# Substitutions in a minibinder against a Lactococcus lactis transcriptional regulator

The target was a helix-turn-helix transcriptional regulator from Lactococcus lactis.

Target sequence: MPSDLGNLMVMAENIQYYLDQNKINSVKMAEDLNINYTTVRNWIQGRSYPRIDKIEMMANYFGVEKSDLIERHTKKENLTKFSDDLENAIEHAENYSGKPLSSTDKQILRGVIEAYLQNRDGNEE

Starting binder sequence: QKYYYYYKRIKKLFKYILDYLKKKNKKKGSPEKYRLYQEFLEEILEQLDKNPGNPKFIKILEKAFKQ

Structure prediction before any mutation:
Amino acid sequence: MPSDLGNLMVMAENIQYYLDQNKINSVKMAEDLNINYTTVRNWIQGRSYPRIDKIEMMANYFGVEKSDLIERHTKKENLTKFSDDLENAIEHAENYSGKPLSSTDKQILRGVIEAYLQNRDGNEE
Amino acid sequence: QKYYYYYKRIKKLFKYILDYLKKKNKKKGSPEKYRLYQEFLEEILEQLDKNPGNPKFIKILEKAFKQ
Repeated sequence: MPSDLGNLMVMAENIQYYLDQNKINSVKMAEDLNINYTTVRNWIQGRSYPRIDKIEMMANYFGVEKSDLIERHTKKENLTKFSDDLENAIEHAENYSGKPLSSTDKQILRGVIEAYLQNRDGNEE
Repeated sequence: QKYYYYYKRIKKLFKYILDYLKKKNKKKGSPEKYRLYQEFLEEILEQLDKNPGNPKFIKILEKAFKQ
């Protein structure tokens, strides 16, 4: 987190996260904000860091705060946002024989994941 | 005891999901979220392994395996 490389990766990950959340690709964001696409791509690839005015533009565009782009999301918050995709992974994983997991096995997976999340949220107080 | 048997079962099931996610993570242009899912599942397994007698985790496993 404290290294400059870490900050580049955090910003890149956060930009992509909010693009995915809003169902917008990087080309569309570049067009909507009137920013050169190569510049946006460099941010997403972690090759450069946006100036504060660009961070403000993106924050307003996504409906979030600047800190939501600058700071690392917690694992808990990120996993909450990805729960539909995790369910998709459970549905499409294949067992040792190359077949989908059984209904019972899927329920066990869901149960462990959901209970783990609930215990982290409910018991951290 | 039961915790060890449940843990072994869930470890195998998580391996299947992790294999799927690793395959997704190797695709060009894959979203970062698949790496985060992989890390999340690995965290669960690590916590279960480190805390075999923890009542919270025993309760989690029992609930999941009882349907």

All structures and binding changes were computed rather than measured, and reflect how a predictive model rated each variant's interface.

## Ile10 to Leu, Tyr20 to Met and Gln47 to Lys

This variant ranked far worse than the starting design, which remained the running best. Binder Ile10 had rested on target Ile108 and Val112, Tyr20 on target Ala89, His92 and Ala93, and Gln47 on target Tyr116. Flexible methionine may cover the shallow alanine patch less well than a ring, but the variant could not be placed reliably, leaving the cause unresolved.

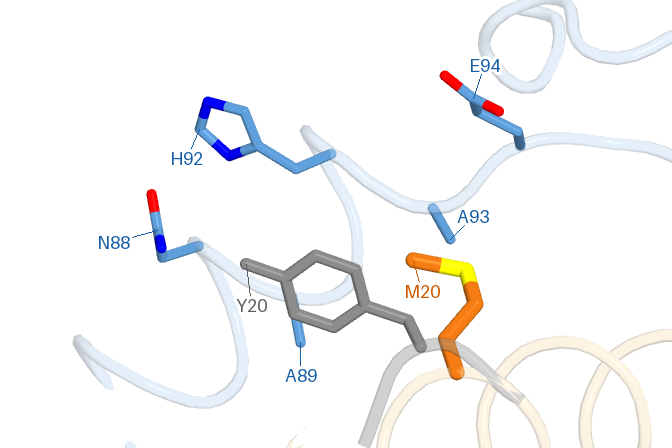
Tyr20 to Met, overlaid on the earlier pose, with the old side chain gray, the new one orange and target residues, including Ala89, His92 and Ala93, blue. These views use one predicted model apiece and draw its polar contacts as dashes; the text goes by what most predictions agree on, which may be fewer bonds.

## Leu13 to Tyr, Leu36 to Phe and Tyr37 to Ile

Together, these substitutions were predicted to be strongly damaging. Binder Tyr13 added a hydrogen bond to target Asp105 and Phe36 reached target Phe82, but Ile37 lacked the tyrosine's contact with target Leu79. The binder also shifted, its Tyr16 trading target Asn95 and Tyr96 for Ser97. The rearrangement may have cost more than the new contacts supplied.

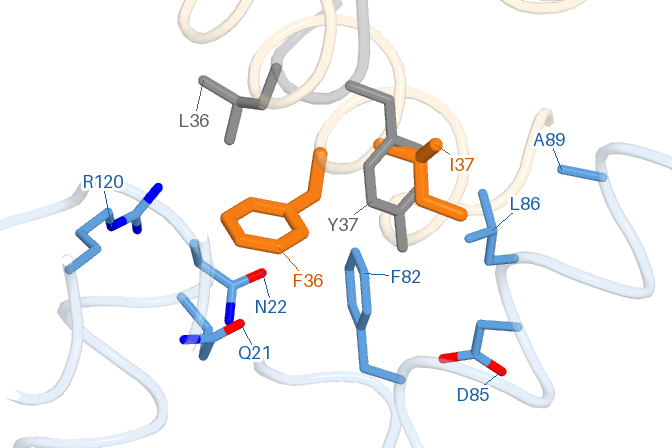
Tyr37 to Ile and Leu36 to Phe, with target Phe82, Asp85 and Leu86.

## Tyr37 to Trp, Glu43 to Pro and Ala64 to Gly

The combination ranked far worse than the running best and gave no dependable pose. Binder Glu43 had formed a hydrogen bond with target Tyr116 and a salt bridge with target Arg120. Proline can make neither, and both proline and glycine tend to destabilize helices, so the fold itself may have suffered. The effect of the larger ring at binder position 37 could not be separated.

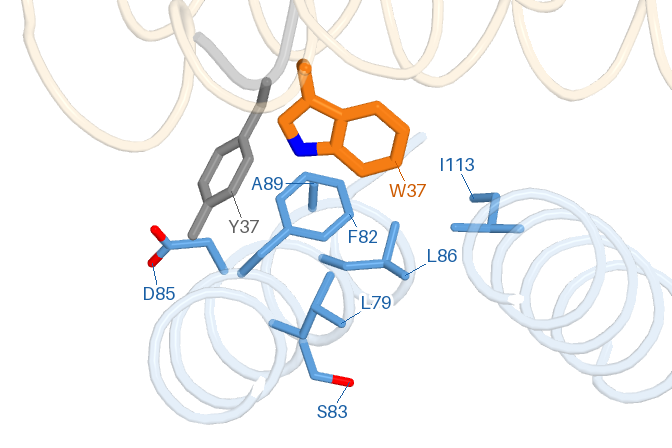
Tyr37 to Trp, with target Leu79, Asp85 and Leu86.

## Phe57 to Tyr and Ala64 to Val

This pair in the third helix was predicted to be tolerated, leaving the running best unchanged. Binder Tyr57 lay against target Tyr116, as phenylalanine had. Val64 packed against target Ile108, Gly111 and Val112, which alanine had only grazed, but the fuller contact brought no evident net benefit.

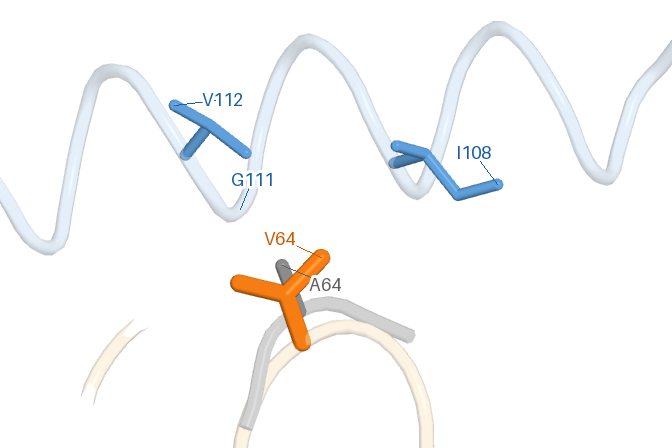
Ala64 to Val near target Ile108, Gly111 and Val112, with the old binder overlaid on the new pose.

## Arg9 to Asn, Arg35 to Tyr and Ile44 to Tyr

With these three substitutions the design ranked far worse, and its placement was uncertain. Neutral asparagine could not preserve the salt bridge from binder Arg9 to target Asp105, and tyrosine may have been too bulky where Ile44 had met target Ile113 and Tyr116. Binder Arg35 had made no consistent contact.

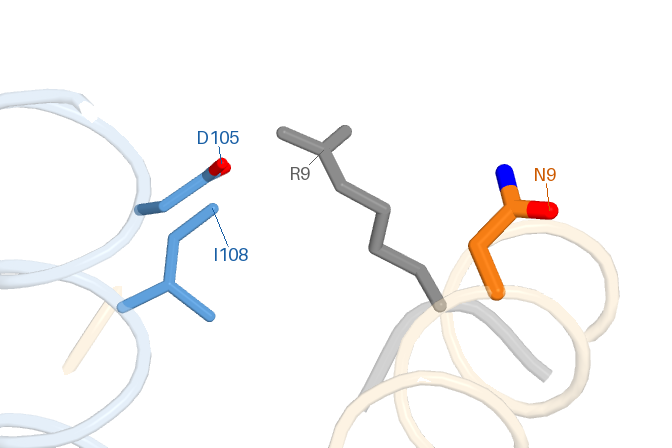
Arg9 to Asn, overlaid on the earlier pose, with target Asp105 and Ile108.

## Tyr20 to Thr, Glu32 to Asn and Lys33 to Val

This variant was predicted to be severely damaging, and no reliable complex emerged. It removed both the binder ring covering target Ala89, His92 and Ala93 and the lysine paired with target Asp85; binder Glu32 had no regular target partner. All three incoming residues are also relatively poor helix formers, which may have compounded the loss.

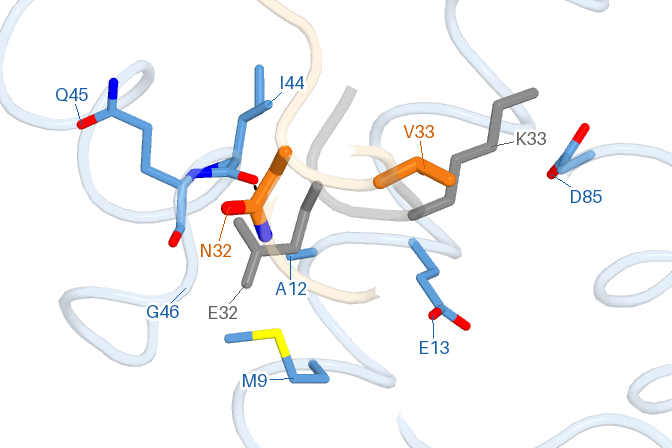
Glu32 to Asn and Lys33 to Val, with target Ile44, Gln45 and Asp85.

## Tyr20 to Ser, Leu36 to Ser and Phe65 to Trp

The resulting design ranked worse than the running best. Binder Ser20 only brushed target Ala93, giving up the tyrosine's broad coverage, and Lys33 lost its packing against target Asp85. Trp65 kept the contact with target Ile108, while binder position 36 still had no steady partner. The missing ring was a plausible cause, though it was not tested alone.

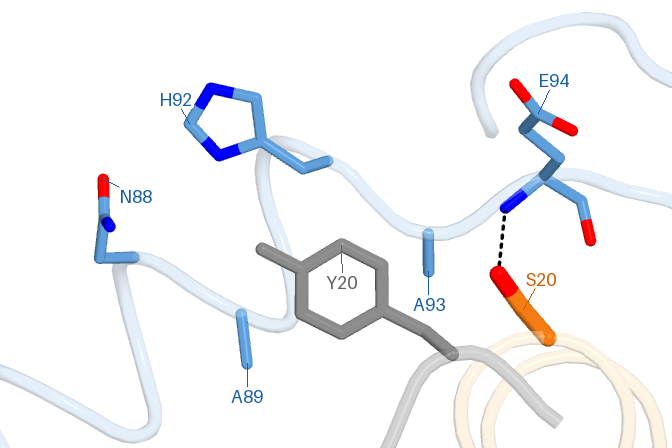
Tyr20 to Ser, with target Ala89, His92 and Ala93.

## Leu13 to Asn, Leu36 to Asn and Phe40 to Val

These substitutions were predicted to be highly damaging. Binder Leu13 had sat against target Asp105, Ile108 and Leu109, and Phe40 among target Leu79, Leu86, Ile113, Tyr116 and Leu117. A polar residue at one site and a smaller one at the other probably reduced hydrophobic burial, although the new pose was too uncertain to confirm this.

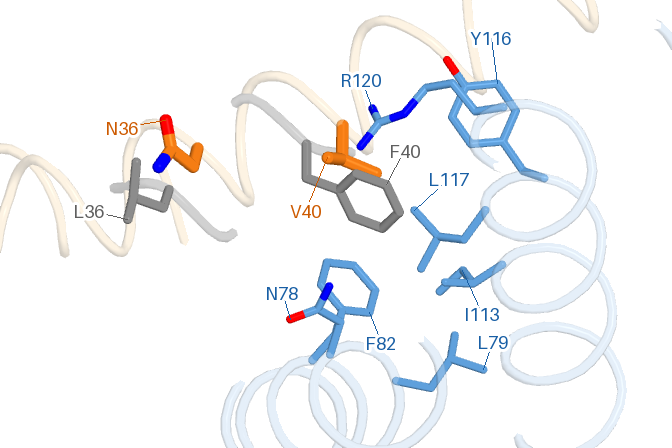
Phe40 to Val and Leu36 to Asn, with target Leu79, Ile113, Tyr116 and Leu117.

## Leu36 to Ile and Phe40 to Tyr

This chemically conservative pair ranked far worse and could not be positioned with confidence. A hydroxyl may have been hard to accommodate in the largely nonpolar site that binder Phe40 occupied. Binder Leu36 had no stable target contact, but an effect of isoleucine on the helix could not be excluded.

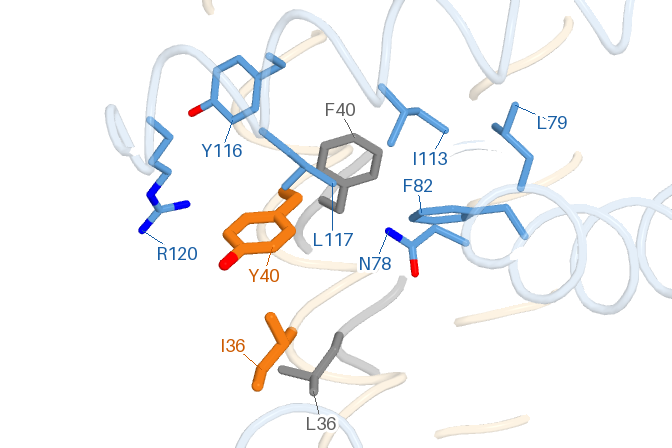
Phe40 to Tyr and Leu36 to Ile, with target Leu79, Phe82, Ile113 and Tyr116.

## Phe14 to Leu and Phe40 to Tyr

The two substitutions were predicted to be strongly damaging, again without a trustworthy pose. Leucine offered less surface than binder Phe14, which had contacted target Leu109 and Val112. Binder Tyr40 was shared with the preceding variant, but neither variant isolated its effect.

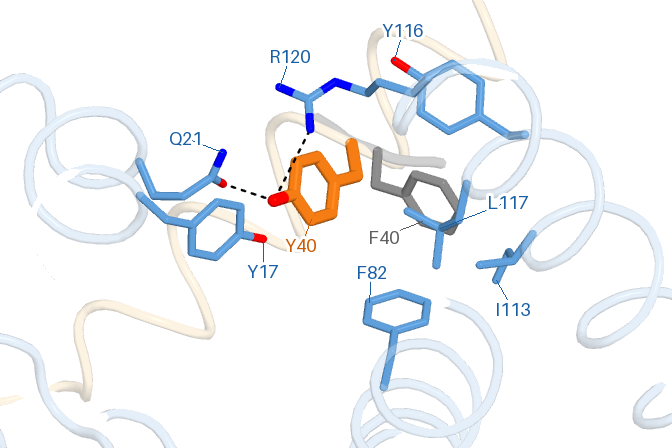
Phe40 to Tyr, with target Phe82, Ile113, Tyr116 and Leu117.

## Leu21 to Phe, Asn25 to Tyr and Phe40 to Tyr

This variant ranked better and became the running best, carrying all three substitutions forward. Whereas binder Leu21 had scarcely reached target Ala89, Phe21 packed against target Phe82, Leu86 and Ala89. Tyr25 lightly touched target Asp85. In a shifted pose, Tyr40 lay against target Leu79 and Phe82, leaving most of the phenylalanine's former partners.

Binder Leu41 also moved from target Ile113 to Phe82, Tyr20 gained a hydrogen bond to target Asn88, and Arg9 reached target Ile108. The new cluster around target Phe82 may explain why Tyr40 was accommodated here after appearing in two poorly ranked variants: its value seemed to depend on the accompanying substitutions.

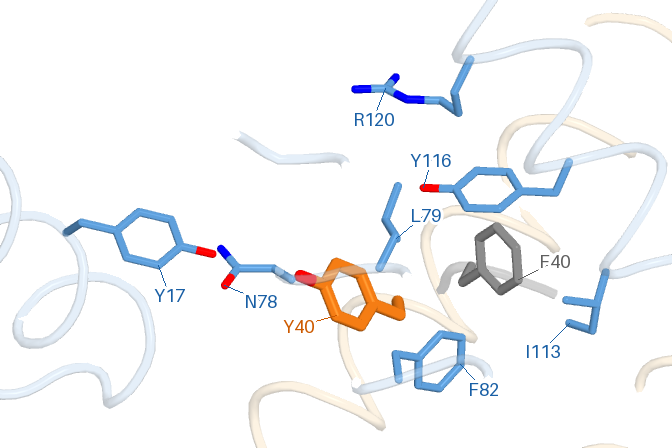
Phe40 to Tyr, with target Asn78, Leu79, Phe82 and Ile113.

## Tyr40 to Met, Ile44 to Gln and Lys56 to Met

Against the new running best, this set was predicted to be damaging. Binder Met40 retained target Phe82 but lost Leu79. Gln44 contacted target Val112 as well as Tyr116, and Met56 reached target Ala115 and Asn119. These additions may not have offset losing an aromatic ring and placing a polar amide against a nonpolar surface.

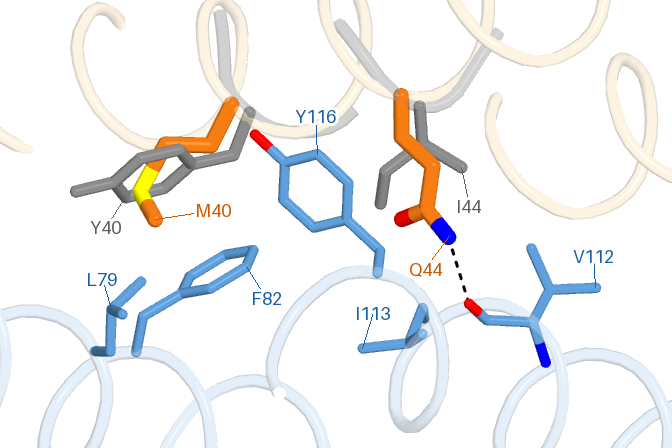
Tyr40 to Met and Ile44 to Gln near target Leu79, Phe82, Val112 and Tyr116, with the old binder overlaid on the new pose.

## Phe14 to Trp, Leu41 to Glu and Phe65 to Val

The combination ranked far worse. Binder Trp14 extended beyond target Leu109 to Leu86 and Ile113, and Val65 still met target Ile108, but Glu41 lost the leucine's contact with target Phe82. As the pose moved, binder Phe21 also left that ring and Tyr40 left target Leu79. The added charge, the larger indole or both may have disrupted the hydrophobic cluster.

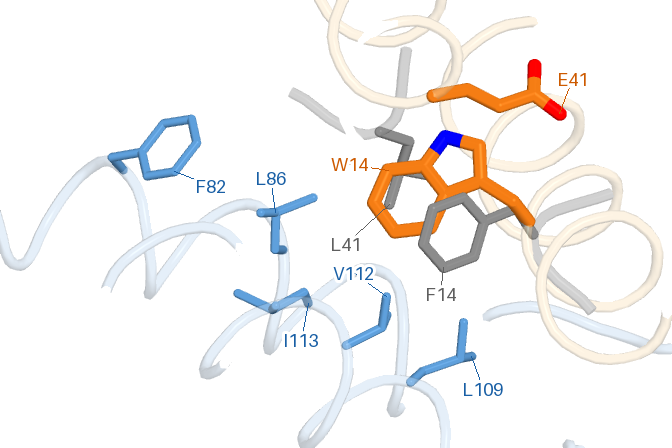
Phe14 to Trp and Leu41 to Glu, with target Phe82, Leu86, Leu109 and Ile113.

## Ile10 to Val, Leu13 to Ile and Glu39 to Phe

These changes were predicted to be damaging. The shorter binder Val10 only skimmed target Ile108 and Val112, while Ile13 kept the leucine's partners. Binder Phe39, Glu32 and Arg35 reached target Met9, Ile44 and Gln45, respectively, but Leu41 lost target Phe82. Peripheral contacts apparently did not compensate for looser central packing.

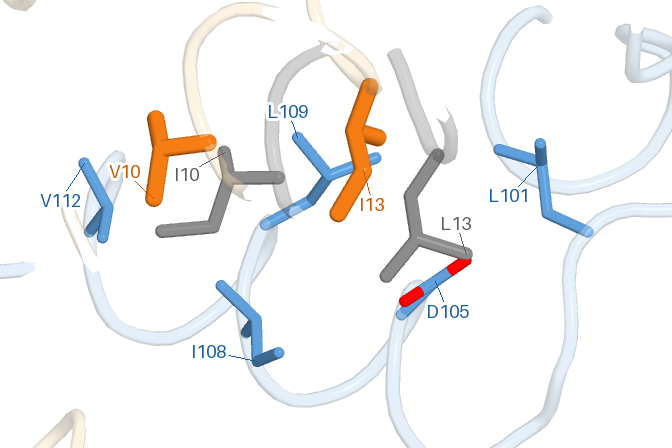
Leu13 to Ile and Ile10 to Val, with target Asp105, Ile108, Leu109 and Val112.

## Arg9 to Lys, Phe14 to Leu and Tyr40 to Asp

This variant ranked far worse than the running best. Binder Lys9 preserved the salt bridge to target Asp105, and Leu14 contacted target Leu109 and Ile113. Asp40 left target Leu79 and Phe82 for Leu117 and a salt bridge with Arg120. In the altered pose, binder Leu13 lost target Asp105, Ile108 and Leu109, suggesting that the new ion pair was a poor exchange for packing.

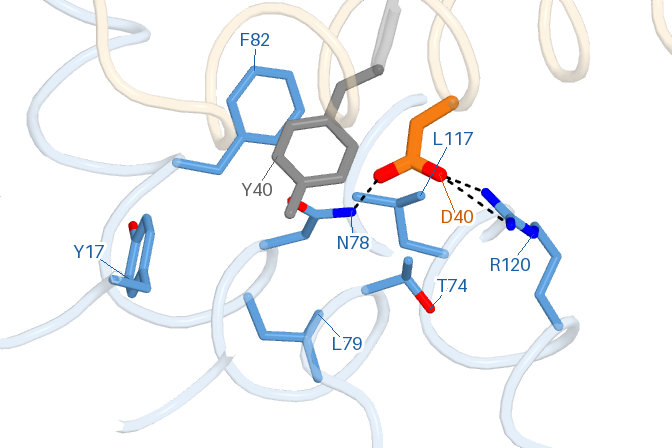
Tyr40 to Asp, with target Leu79, Phe82, Leu117 and Arg120.

## Phe57 to Tyr and Ile60 to Val

The pair was predicted to be advantageous, and both substitutions entered the running best. Binder Tyr57 spanned target Val112, Ala115 and Tyr116, where phenylalanine had met only Ala115. Val60 kept target Gly111 but released Ala115. Binder Ile44 and Lys56 gained target Val112 and Asn119, respectively, while Gln47 lost target Tyr116.

The smaller valine may have made room for the ring to settle against the target helix. Tyr57 had earlier brought no gain alongside Val64, so any benefit from it probably depended on Val60 or on the shifted pose.

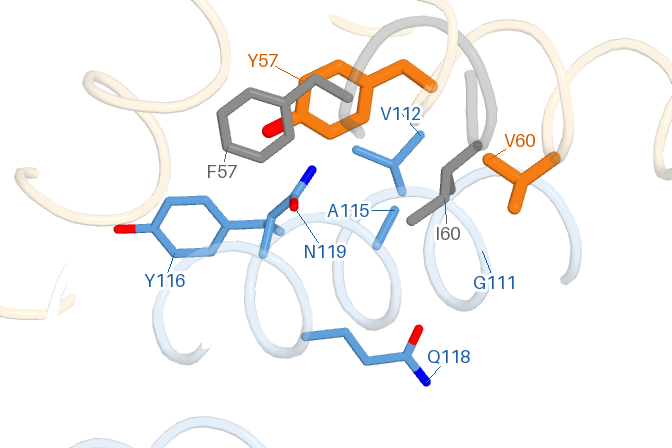
Phe57 to Tyr and Ile60 to Val, with target Gly111, Val112, Ala115 and Tyr116.

## Ile10 to Thr, Lys22 to Tyr and Lys33 to Arg

This variant ranked about level with the running best and was not retained. Binder Thr10 lost target Val112 and only grazed Ile108, while Tyr22 found no steady partner. Arg33 sat near the like charge of target Lys81 instead of pairing with Asp85. New packing of binder Lys12 on target Tyr96 and binder Val60 on target Val112 may have compensated, but the contacts did not clearly explain the tolerance.

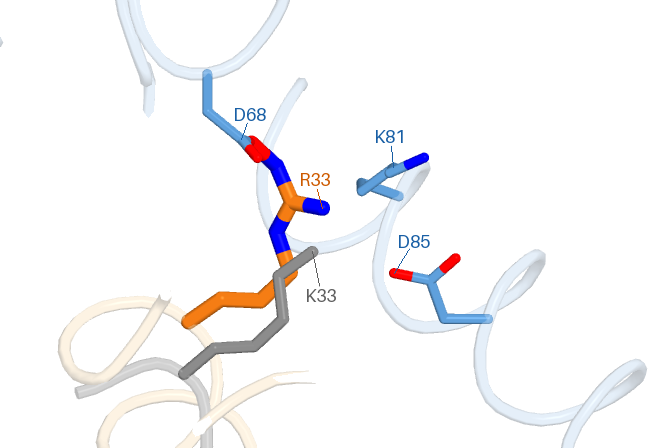
Lys33 to Arg, with target Asp68, Lys81 and Asp85.

## Leu45 to Ile and Ala64 to Val

These two substitutions were predicted to be tolerated but were not carried forward. Neither residue at binder position 45 engaged the target consistently, and Val64 met target Gln107 and Ile108 just as alanine had. Gains and losses elsewhere, several around target Val112, appeared to balance.

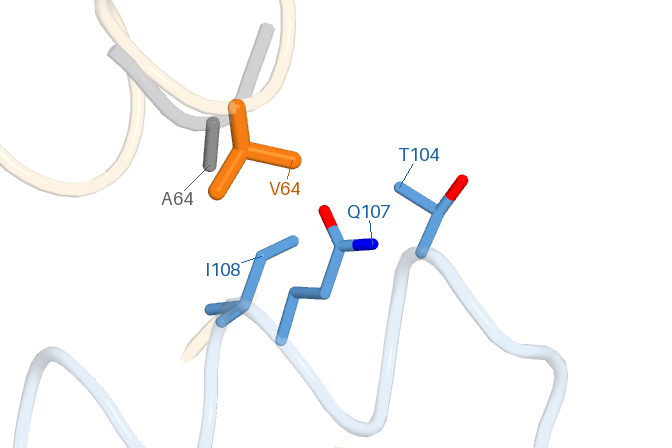
Ala64 to Val, with target Thr104, Gln107 and Ile108.

## Ile10 to Val and Glu43 to Tyr

With this pair the design ranked worse. Binder Val10 still touched target Val112. Tyr43 stayed against target Tyr116 but lost the glutamate's hydrogen bond to it and the salt bridge to target Arg120, while binder Ile44 and Tyr57 both lost target Val112. The missing polar interactions were a likely cause, although Val10 had also appeared in an earlier variant that ranked worse.

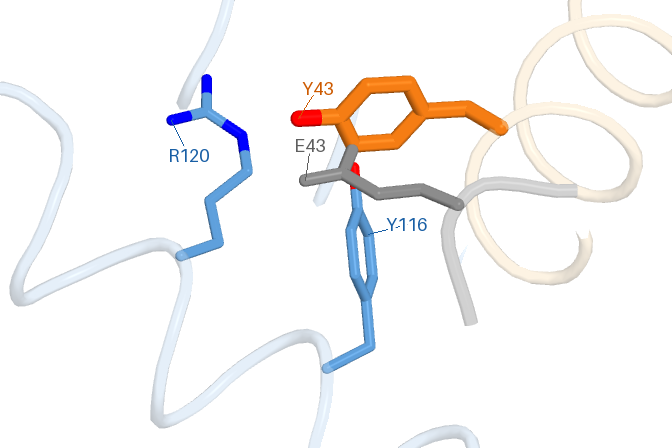
Glu43 to Tyr, with target Tyr116 and Arg120.

## Leu21 to Phe, Asn25 to Tyr, Phe40 to Tyr, Phe57 to Tyr and Ile60 to Val

The design combining these five substitutions was the best overall. It ranked far better than the start, and its interface was predicted with confidence.

Final binder sequence: QKYYYYYKRIKKLFKYILDYFKKKYKKKGSPEKYRLYQEYLEEILEQLDKNPGNPKYIKVLEKAFKQ

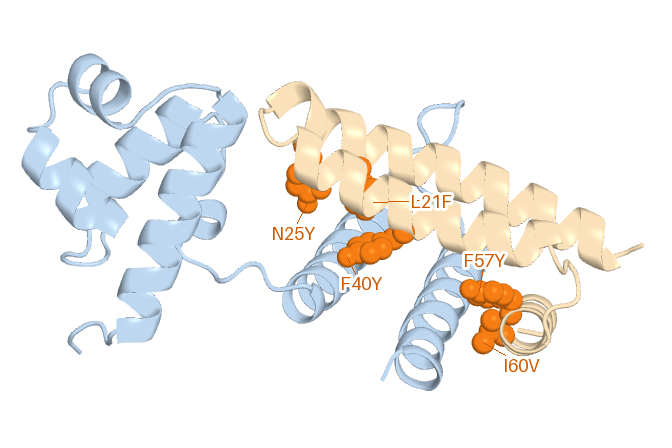
The final complex, with the target pale blue, the binder pale orange and side chains that differ from the start as orange spheres.

The predictions favored a broad hydrophobic face on the binder. In its first helix, Ile10, Leu13, Phe14 and Ile17 covered the patch formed by target Ile108, Leu109 and Val112. The Tyr16 ring met the target loop at Asn95, Tyr96 and Leu101, and Tyr20 covered target Ala89, His92 and Ala93. Aromatic residues at binder positions 21, 37 and 40, together with Leu41, surrounded target Phe82, with Tyr40 favored only in the company of Phe21 and Tyr25. Binder Ile44 and Tyr57 packed against target Val112 and Tyr116, compact Val60 faced target Gly111, and Leu61, Ala64 and Phe65 met target Ile108.

Around this face, the preferred design matched polar partners: binder Arg9 with target Asp105, Glu43 with target Tyr116 and Arg120, and Tyr25, Lys33 and Tyr37 with target Asp85, although the Lys33 salt bridge appeared dispensable. With the caveat that no substitution was tested alone, the predictions argued against acidic residues at binder positions 40 and 41, removal of the rings at 20 and 40, replacement of Glu43, polar amides at 13 and 44, and helix-breaking residues. Extra contacts were not favored when they came at the expense of the central packing.